# Antibody Fv substitutions against a DUF6514 family protein

The target was a DUF6514 family protein from an uncultured Oscillibacter sp.

Target sequence: MSGNDAHSSGHTYQYELYQMASAGSSSPYGILGRERLGGAWATVAVIAAFSDNREAVMRLAEKCTDLQLSPGQLLDVVSDFIAQESMDAPSRRKRGTQ

Starting Fv, with the heavy chain (HC) and light chain (LC) each numbered sequentially: VH: EVQLVESGGGLVKPGGSLRLSCAASGFTFRKYAMNWVRQAPGKGLEWVSYIGPDGDPTYYADTVKGRFTISRDNAKNSLYLQMNSLRAEDTAVYYCARRISSDVVWGQGTTVTVSS VL: DIVMTQSPDSLAVSLGERATINCKSSQSLDLPPLGLSTLTWFQQKPGQPPKLLIYWGSNRASGVPDRFSGSGSGTDFTLTISSLQAEDVAVYYCQNPYPGSHTFGQGTKLEIK

Predicted structure:
């Protein structure tokens, strides 16, 4: 995460796709959160290996950055994402949303 | 310090419309998803609608889908519920609630009465 | 849609005794990648809005006395009040907080016997 993200200057938090190095995970993608501390970025949150949809997780991370999501909220956001993915499975049809 | 204050409830005839508002203070409103929840007189809690922090996604209970619209104005720290085609079964106290698992905060509620 | 069913519908318990309220969901509320359950408990005292008691199955919210505890996983959850006090008279609700299927149990009214 570069400090030259100029359209995001003033950001305190950055969120990005995280992939564990371990082999064999069917849902390898997660999210890593960083906080700017004294001009440097430090990792302050990691939620690993919760989805097989790389692009959806990337979009989620971008949204979290745009919102400047506090690290304490990340677990709620990821839990909602996981729940929504399971509701989008082809065998479940009830409400069009939620 | 954290406060949610609902308003806009009242008496309305079946088929009518109302717009509920929820004014938020004491926290950074734009960072939180929000819910509307209602409670009919003498009955339990019923979830009504959800809206994400930036307005997306939105979800509705089947009982209100197509008639109610949730929205928010983050610049005004305000949450809204537009209620159209109201029916007697929509009579309830309506609460707004901040969505965060560890610290859900509820407003005091606003009463909607749908009666001829 | 996830149906939340509480039992019993009402419960009378003597002061100082244990109260147990059960909640069953029609689908698992576990999130295996995270190792947690999303089941939430609320307390609603007469004339007041609900208040958060327990989140993620077993975590007490700030300010909630130690006599309240949540347990369970999957589809079966329990709220326990280890020593009932007069101020615990309320209706208790379990909730599935999943977006798009937010549902409450029907509530359990707790009274002093």
């Amino acid at each position: 995460m570069s400090g030259n993200d100029a359209h995001s200057s003033g950001h305190t938090y950055q969120y990005e796709l995280y992939q564990m190095a371990s082999a064999g995970s069917s849902s390898p993608y997660g999210i890593l959160g960083r906080e700017r501390l004294g001009g440097a970025w430090a990792t302050v949150a990691v939620i690993a290996a919760f989805s097989d949809n790389r692009e959806a997780v990337m979009r989620l991370a971008e949204k979290c950055t745009d919102l400047q999501l506090s690290p304490g909220q990340l677990l709620d956001v990821v839990s909602d994402f996981i729940a929504q993915e399971s509701m989008d499975a082809p065998s479940r049809r009830k409400r069009g949303t939620q | 310090e954290v406060q949610l204050v609902e308003s806009g409830g009242g008496l309305v005839k079946p088929g009518g419309s109302l717009r509920l508002s929820c004014a938020a203070s004491g926290f950074t409103f734009r960072k939180y998803a929000m819910n509307w929840v209602r409670q009919a007189p003498g009955k339990g809690l019923e979830w009504v609608s959800y809206i994400g922090p930036d307005g997306d996604p939105t979800y509705y209970a089947d009982t209100v889908k197509g008639r109610f619209t949730i929205s928010r104005d983050n610049a005004k720290n305000s949450l809204y519920l537009q209620m159209n085609s109201l029916r007697a079964e929509d009579t309830a106290v309506y609460y707004c609630a901040r969505r965060i698992s560890s610290d859900v905060v509820w407003g005091q509620g606003t009463t909607v009465t749908v009666s001829s | 849609d996830i149906v939340m069913t509480q039992s019993p519908d009402s419960l009378a318990v003597s002061l100082g005794e244990r109260a147990t309220i059960n909640c069953k969901s029609s689908q698992s509320l576990d999130l295996p990648p995270l190792g947690l359950s999303t089941l939430t408990w609320f307390q609603q005292k007469p004339g007041q809005p609900p208040k958060l008691l327990i989140y993620w199955g077993s975590n007490r919210a700030s300010g909630v006395p130690d006599r309240f505890s949540g347990s369970g996983s999957g589809t079966d959850f329990t709220l326990t009040i280890s020593s009932l006090q007069a101020e615990d008279v309320a209706v208790y609700y379990c909730q599935n907080p999943y977006p798009g299927s937010h549902t409450f149990g029907q509530g359990t009214k707790l009274e002093i016997k």

All structures and binding effects described here were computed, and none was measured.

## Round 1: LC W56L

LC W56, in CDR-L2, rested against target L75 and was replaced with leucine. The variant was far inferior by the score to the starting design, which remained the template. It could not be placed reliably on the target, so its contacts were unknown. Leucine is also hydrophobic, but it probably could not replace the broad surface of the indole ring.

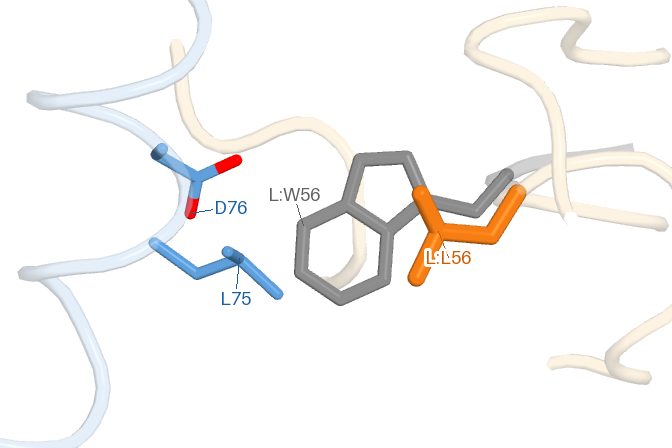
LC W56L overlaid on the template's pose, with the old side chain in gray, the new one in orange, and target L75 and D76 in blue. The close-ups each come from a single predicted structure, whose polar contacts are dashed; the text follows the consensus of the predictions, so the two can differ.

## Round 2: HC Y59F

Phenylalanine removed the hydroxyl from HC Y59, a CDR-H2 residue lying against target Q84. By the score the two designs were about level, and the template was kept. The ring still met Q84 and also touched target M87, suggesting that the hydroxyl contributed little.

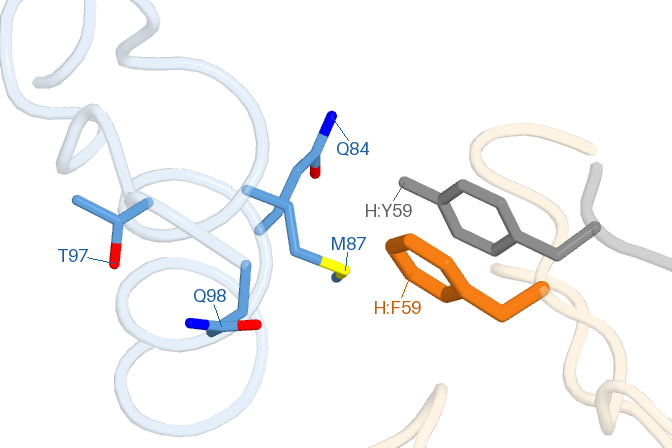
HC Y59F with target Q84 and M87.

## Round 3: LC P99R

In CDR-L3, LC P99 sat against target D80 and A83 and was changed to arginine. The result was far inferior by the score and was dropped. No dependable binding pose emerged. Although arginine could in principle pair with D80, a long, charged side chain may have been a poor match for the nonpolar surface at A83.

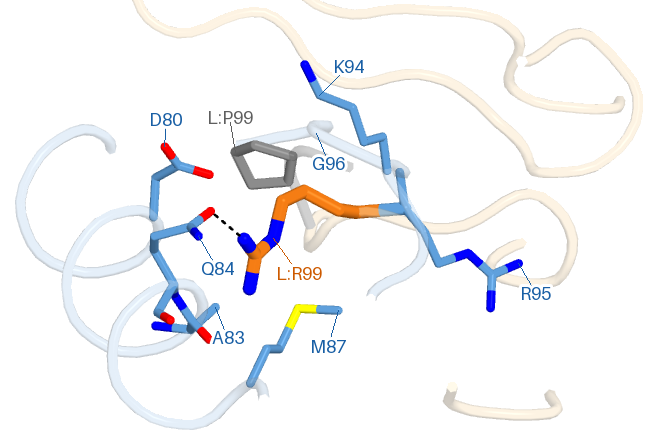
LC P99R among target D80, A83, Q84 and M87.

## Round 4: HC D54R

This substitution reversed the charge of HC D54, a CDR-H2 residue that only grazed target K63. The variant was inferior by the score, and the aspartate stayed. Its pose was too uncertain to assign contacts, though repulsion between the new arginine and K63 was a plausible cause.

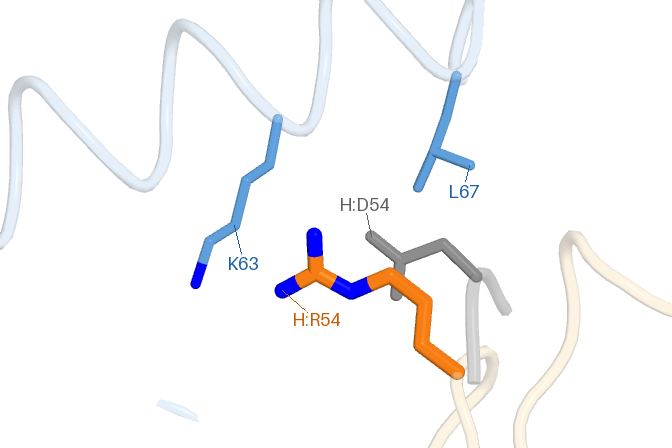
HC D54R near target K63 and L67.

## Round 5: HC S101N

HC S101, in CDR-H3, hydrogen-bonded to target D76 through both its backbone and its side chain. Asparagine in its place was roughly equivalent by the score and was not adopted.

The pose shifted, and HC N101 formed hydrogen bonds to target S79 and D80 instead. HC R99 lost its salt bridge to target D76, while HC I100 settled against target Q73 and D76, and HC S102 gained a hydrogen bond to D76. These gains appeared to offset the losses.

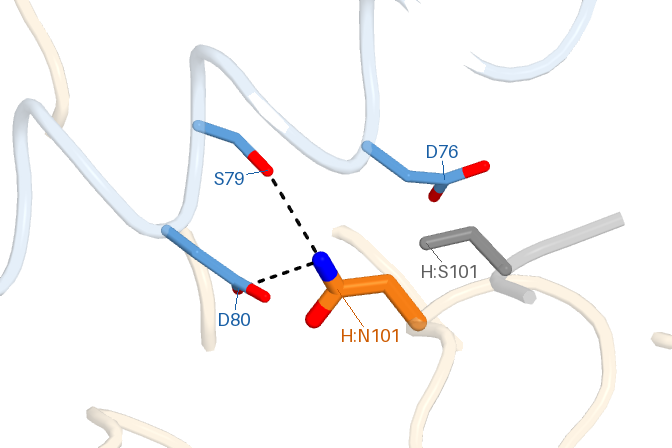
HC S101N with target D76, S79 and D80.

## Round 6: HC R99Y

Tyrosine replaced HC R99, the CDR-H3 arginine that formed salt bridges with target D76 and D80. By the score this was far inferior, so the template stood. The prediction did not settle on a trustworthy pose. A neutral ring presumably could not stand in for a positive charge between the carboxylates.

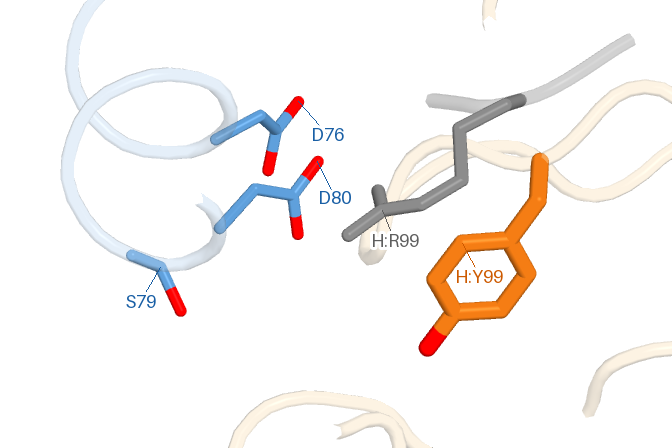
HC R99Y beside target D76, S79 and D80.

## Round 7: HC P53K

HC P53, in CDR-H2, leaned on target L67. Exchanging it for lysine gave a design far inferior by the score, which was set aside. With no reliable pose, the cause could only be inferred: the substitution put a positive charge by a hydrophobic leucine and near the like charge of target K63.

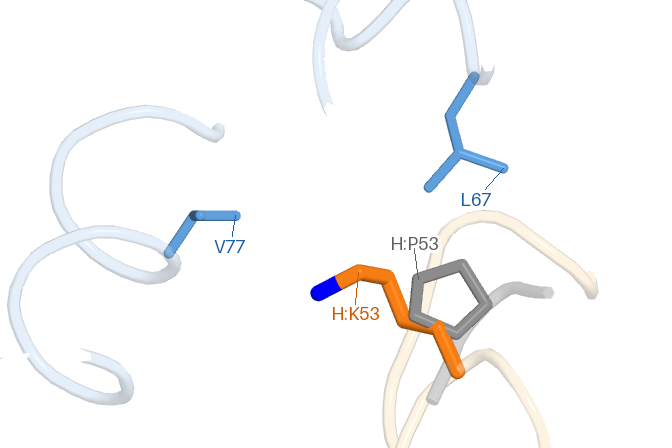
HC P53K with target L67 and V77.

## Round 8: HC P53F

The same proline against target L67 was next changed to phenylalanine. This variant was superior by the score and became the template.

HC F53 kept the L67 contact and extended to target K63, although HC Y59 came away from target Q84. A large, uncharged ring likely covered the leucine and the aliphatic part of the lysine better than proline had. Together with round 7, this suggested that added size helped here when it was nonpolar.

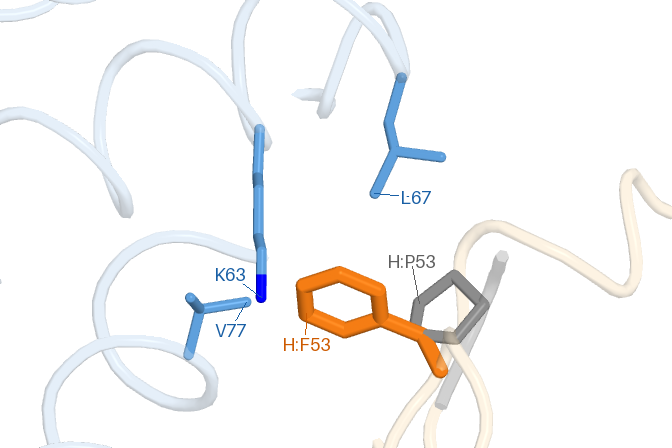
HC P53F with target K63, L67 and V77.

## Round 9: HC K31M

On the HC P53F template, methionine replaced HC K31 in CDR-H1. The lysine had donated a hydrogen bond to the backbone of target Q68, and its own backbone had bonded to target Q73. The substitution proved inferior by the score and was not kept. HC M31 lay against target L67 and L69 but made neither hydrogen bond, and the nonpolar contact apparently did not repay that loss.

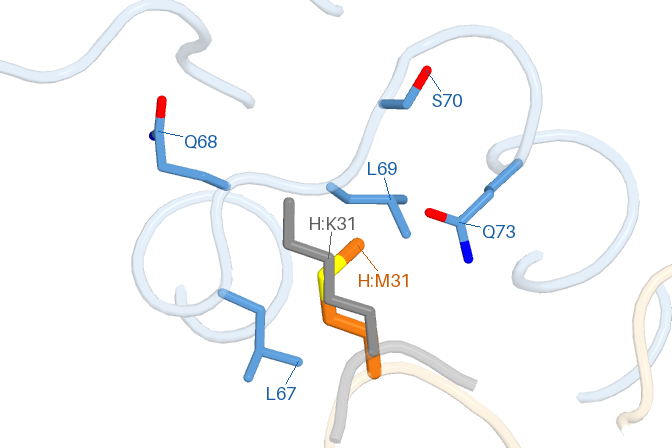
HC K31M alongside target L67, Q68, L69 and Q73.

## Round 10: HC D54V

In the current template, HC D54 formed a salt bridge with target K63. Valine at this position was inferior by the score, leaving the template unchanged. HC V54 had no consistent contact with the target, although HC Y59 returned to target Q84. Both arginine and valine had now fallen short, which pointed to the negative charge as the useful feature.

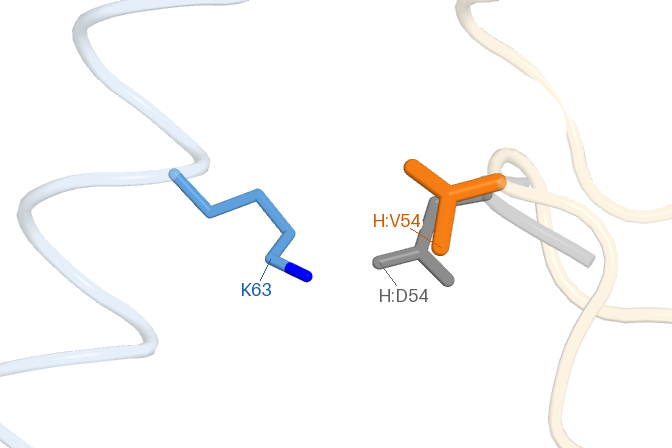
HC D54V and target K63.

## Round 11: HC R99Y

HC R99Y was tried on the template carrying HC P53F, where the arginine bridged target D76 and D80 and also pressed against D76. Once more it was far inferior by the score and was discarded. No credible pose was found, so the added packing in CDR-H2 seemed not to have reduced the dependence on this charge.

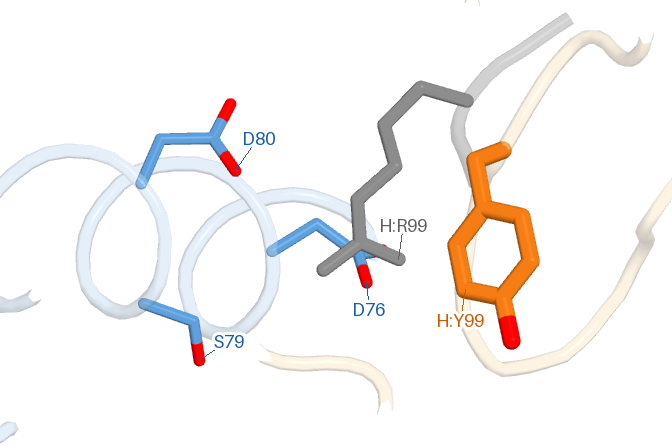
HC R99Y with target D76, S79 and D80.

## Round 12: LC P99L

Leucine was substituted for LC P99, which contacted target D80 and A83. By the score the variant was superior, and the template now carried HC P53F/LC P99L.

LC L99 touched the same target residues, while elsewhere HC F53 gained contact with target V77. Leucine may have filled the space by A83 more fully without the charge that arginine brought, or removing proline may have let the loop settle. The contacts did not distinguish these explanations.

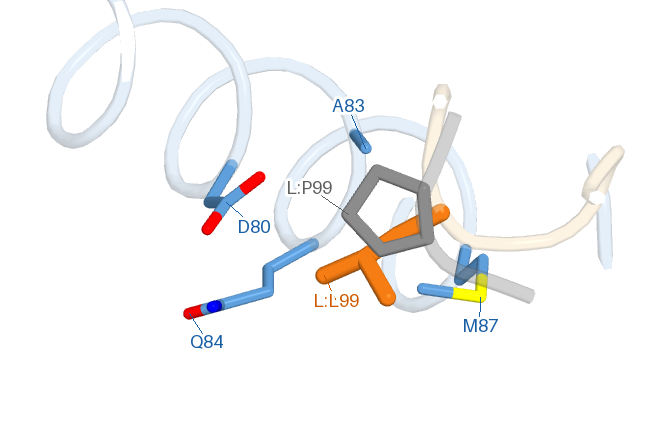
LC P99L among target D80, A83, Q84 and M87.

## Round 13: LC L36I

LC L36, in CDR-L1, touched target L75 and was changed to its isomer isoleucine. The designs were comparable by the score, and leucine was retained. LC I36 made no persistent target contact, but nearby LC L34 picked up target V78. Either the original contact mattered little or the neighbor compensated for it.

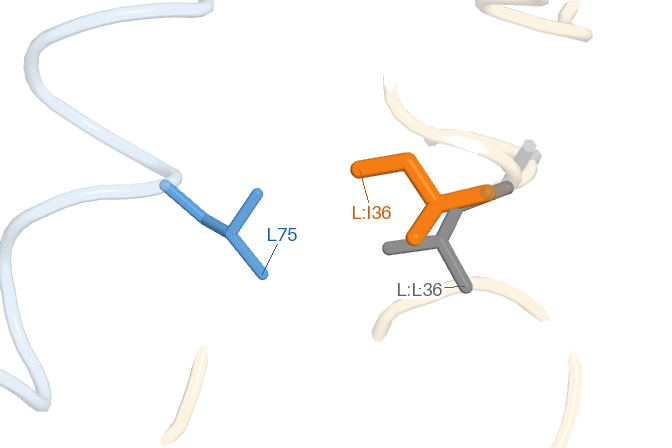
LC L36I and target L75.

## Round 14: HC R99N

HC R99, still lying against target D76 and paired with both D76 and D80, was shortened to asparagine. The variant was far inferior by the score and was rejected. As with tyrosine, its placement was unresolved. The failure of both a large and a small neutral residue suggested that hydrogen-bonding ability was insufficient without arginine's charge and reach.

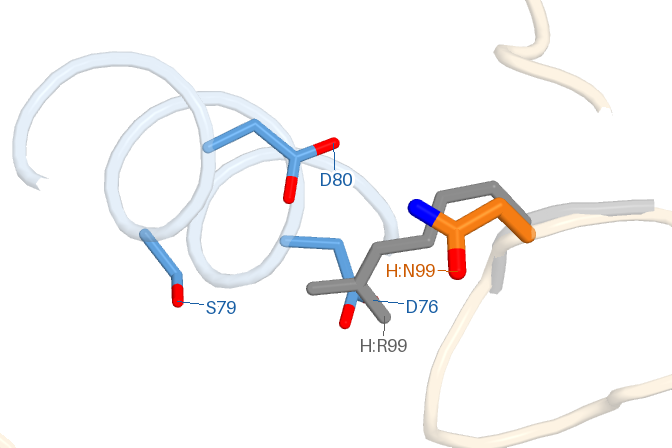
HC R99N overlaid on the template's pose, with target D76, S79 and D80.

## Round 15: HC K31S

Serine replaced HC K31, which was hydrogen-bonded to target Q73 and the backbone of target Q68. Far inferior by the score, this design did not displace the template.

HC S31 only brushed target L67, Q68, L69 and Q73. HC D54 gained packing against target K63, but HC Y50 lost its packing against target D80, as did HC R99 against target D76. Serine was probably too short to reach the Q68 backbone, and it offered little of methionine's nonpolar contact in return.

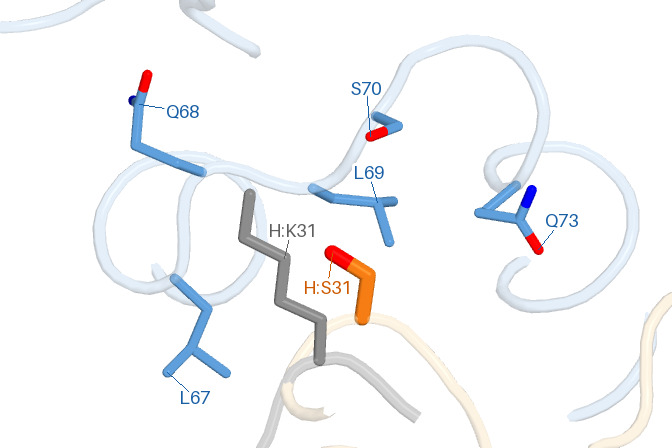
HC K31S alongside target L67, Q68, L69 and Q73.

## Round 16: HC S101R

HC S101, with its backbone and side-chain hydrogen bonds to target D76, was changed to arginine. The outcome was far inferior by the score, and serine stayed.

HC R101 kept the backbone bond, lay against D76, formed salt bridges with target D76 and D80, and hydrogen-bonded to target S79. HC I100 also reached target Q73, but HC R99 lost both its packing and its salt bridge with D76. That bridge had also disappeared in round 5 at no clear cost, so the contacts alone did not explain the drop. Crowding two arginines onto the same aspartates may have been responsible.

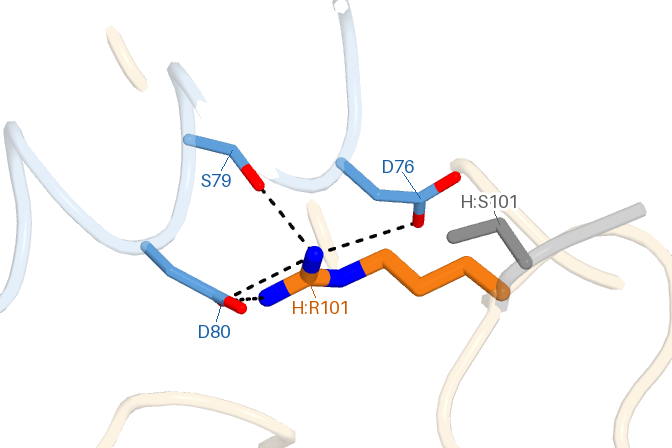
HC S101R with target D76, S79 and D80.

## Round 17: LC L99H

Histidine took the place of LC L99, which sat against target D80 and A83. It was inferior by the score, so leucine was carried forward. HC aside, the changes lay in two loops: LC H99 made only marginal contact with A83, and LC L34 lost contact with target S79. As with arginine, a more polar side chain seemed less suited to this spot than an aliphatic one.

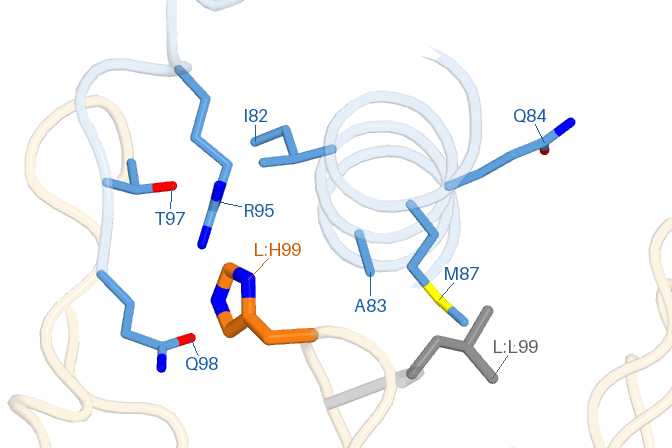
LC L99H near target I82, A83, Q84 and M87.

## Round 18: LC Y98S

LC Y98, a CDR-L3 residue resting on target A83, was reduced to serine. By the score there was little difference, and the template was retained. LC S98 had no stable target contact and HC Y50 lost its packing against target D80, while LC W56 gained contact with target D76. The tyrosine ring appeared dispensable in this setting.

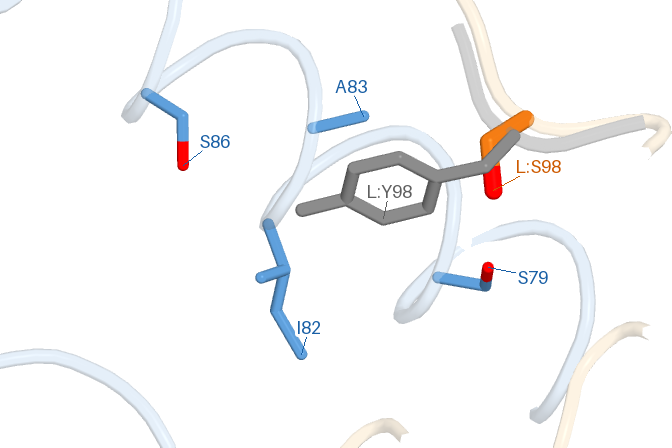
LC Y98S with target S79, I82, A83 and S86.

## Final design: HC P53F/LC P99L

The best design was the template from round 12. It was far superior by the score to the starting Fv, and its interface was predicted with moderate confidence.

Final sequence: VH: EVQLVESGGGLVKPGGSLRLSCAASGFTFRKYAMNWVRQAPGKGLEWVSYIGFDGDPTYYADTVKGRFTISRDNAKNSLYLQMNSLRAEDTAVYYCARRISSDVVWGQGTTVTVSS VL: DIVMTQSPDSLAVSLGERATINCKSSQSLDLPPLGLSTLTWFQQKPGQPPKLLIYWGSNRASGVPDRFSGSGSGTDFTLTISSLQAEDVAVYYCQNPYLGSHTFGQGTKLEIK

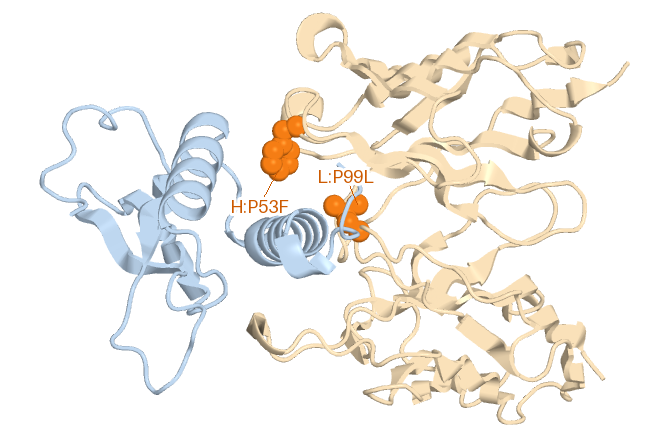
The whole final complex, with the target in pale blue, the binder in pale orange, and the side chains of HC F53 and LC L99 as orange spheres.

## What the predictions favored against this target

The predictions favored an arginine at HC 99 to pair with the helical target residues D76 and D80, supported by a small, neutral hydrogen-bonding residue at HC 101, either serine or asparagine. They also preferred lysine at HC 31 to reach the backbone of target Q68, and aspartate at HC 54 opposite target K63.

Around these polar contacts, predicted binding improved with larger nonpolar side chains: phenylalanine at HC 53 over target K63, L67 and V77, and leucine at LC 99 against target D80 and A83. Tryptophan at LC 56, against target L75 and S79, was strongly preferred to leucine. HC 59, LC 36 and LC 98 each tolerated the one substitution tried.

The predictions disfavored neutral replacements at HC 31, HC 54 and HC 99, and histidine at LC 99. They also disfavored every new lysine or arginine tried, at HC 53, HC 54, HC 101 and LC 99, even where the modelled side chain formed salt bridges with the target's aspartates.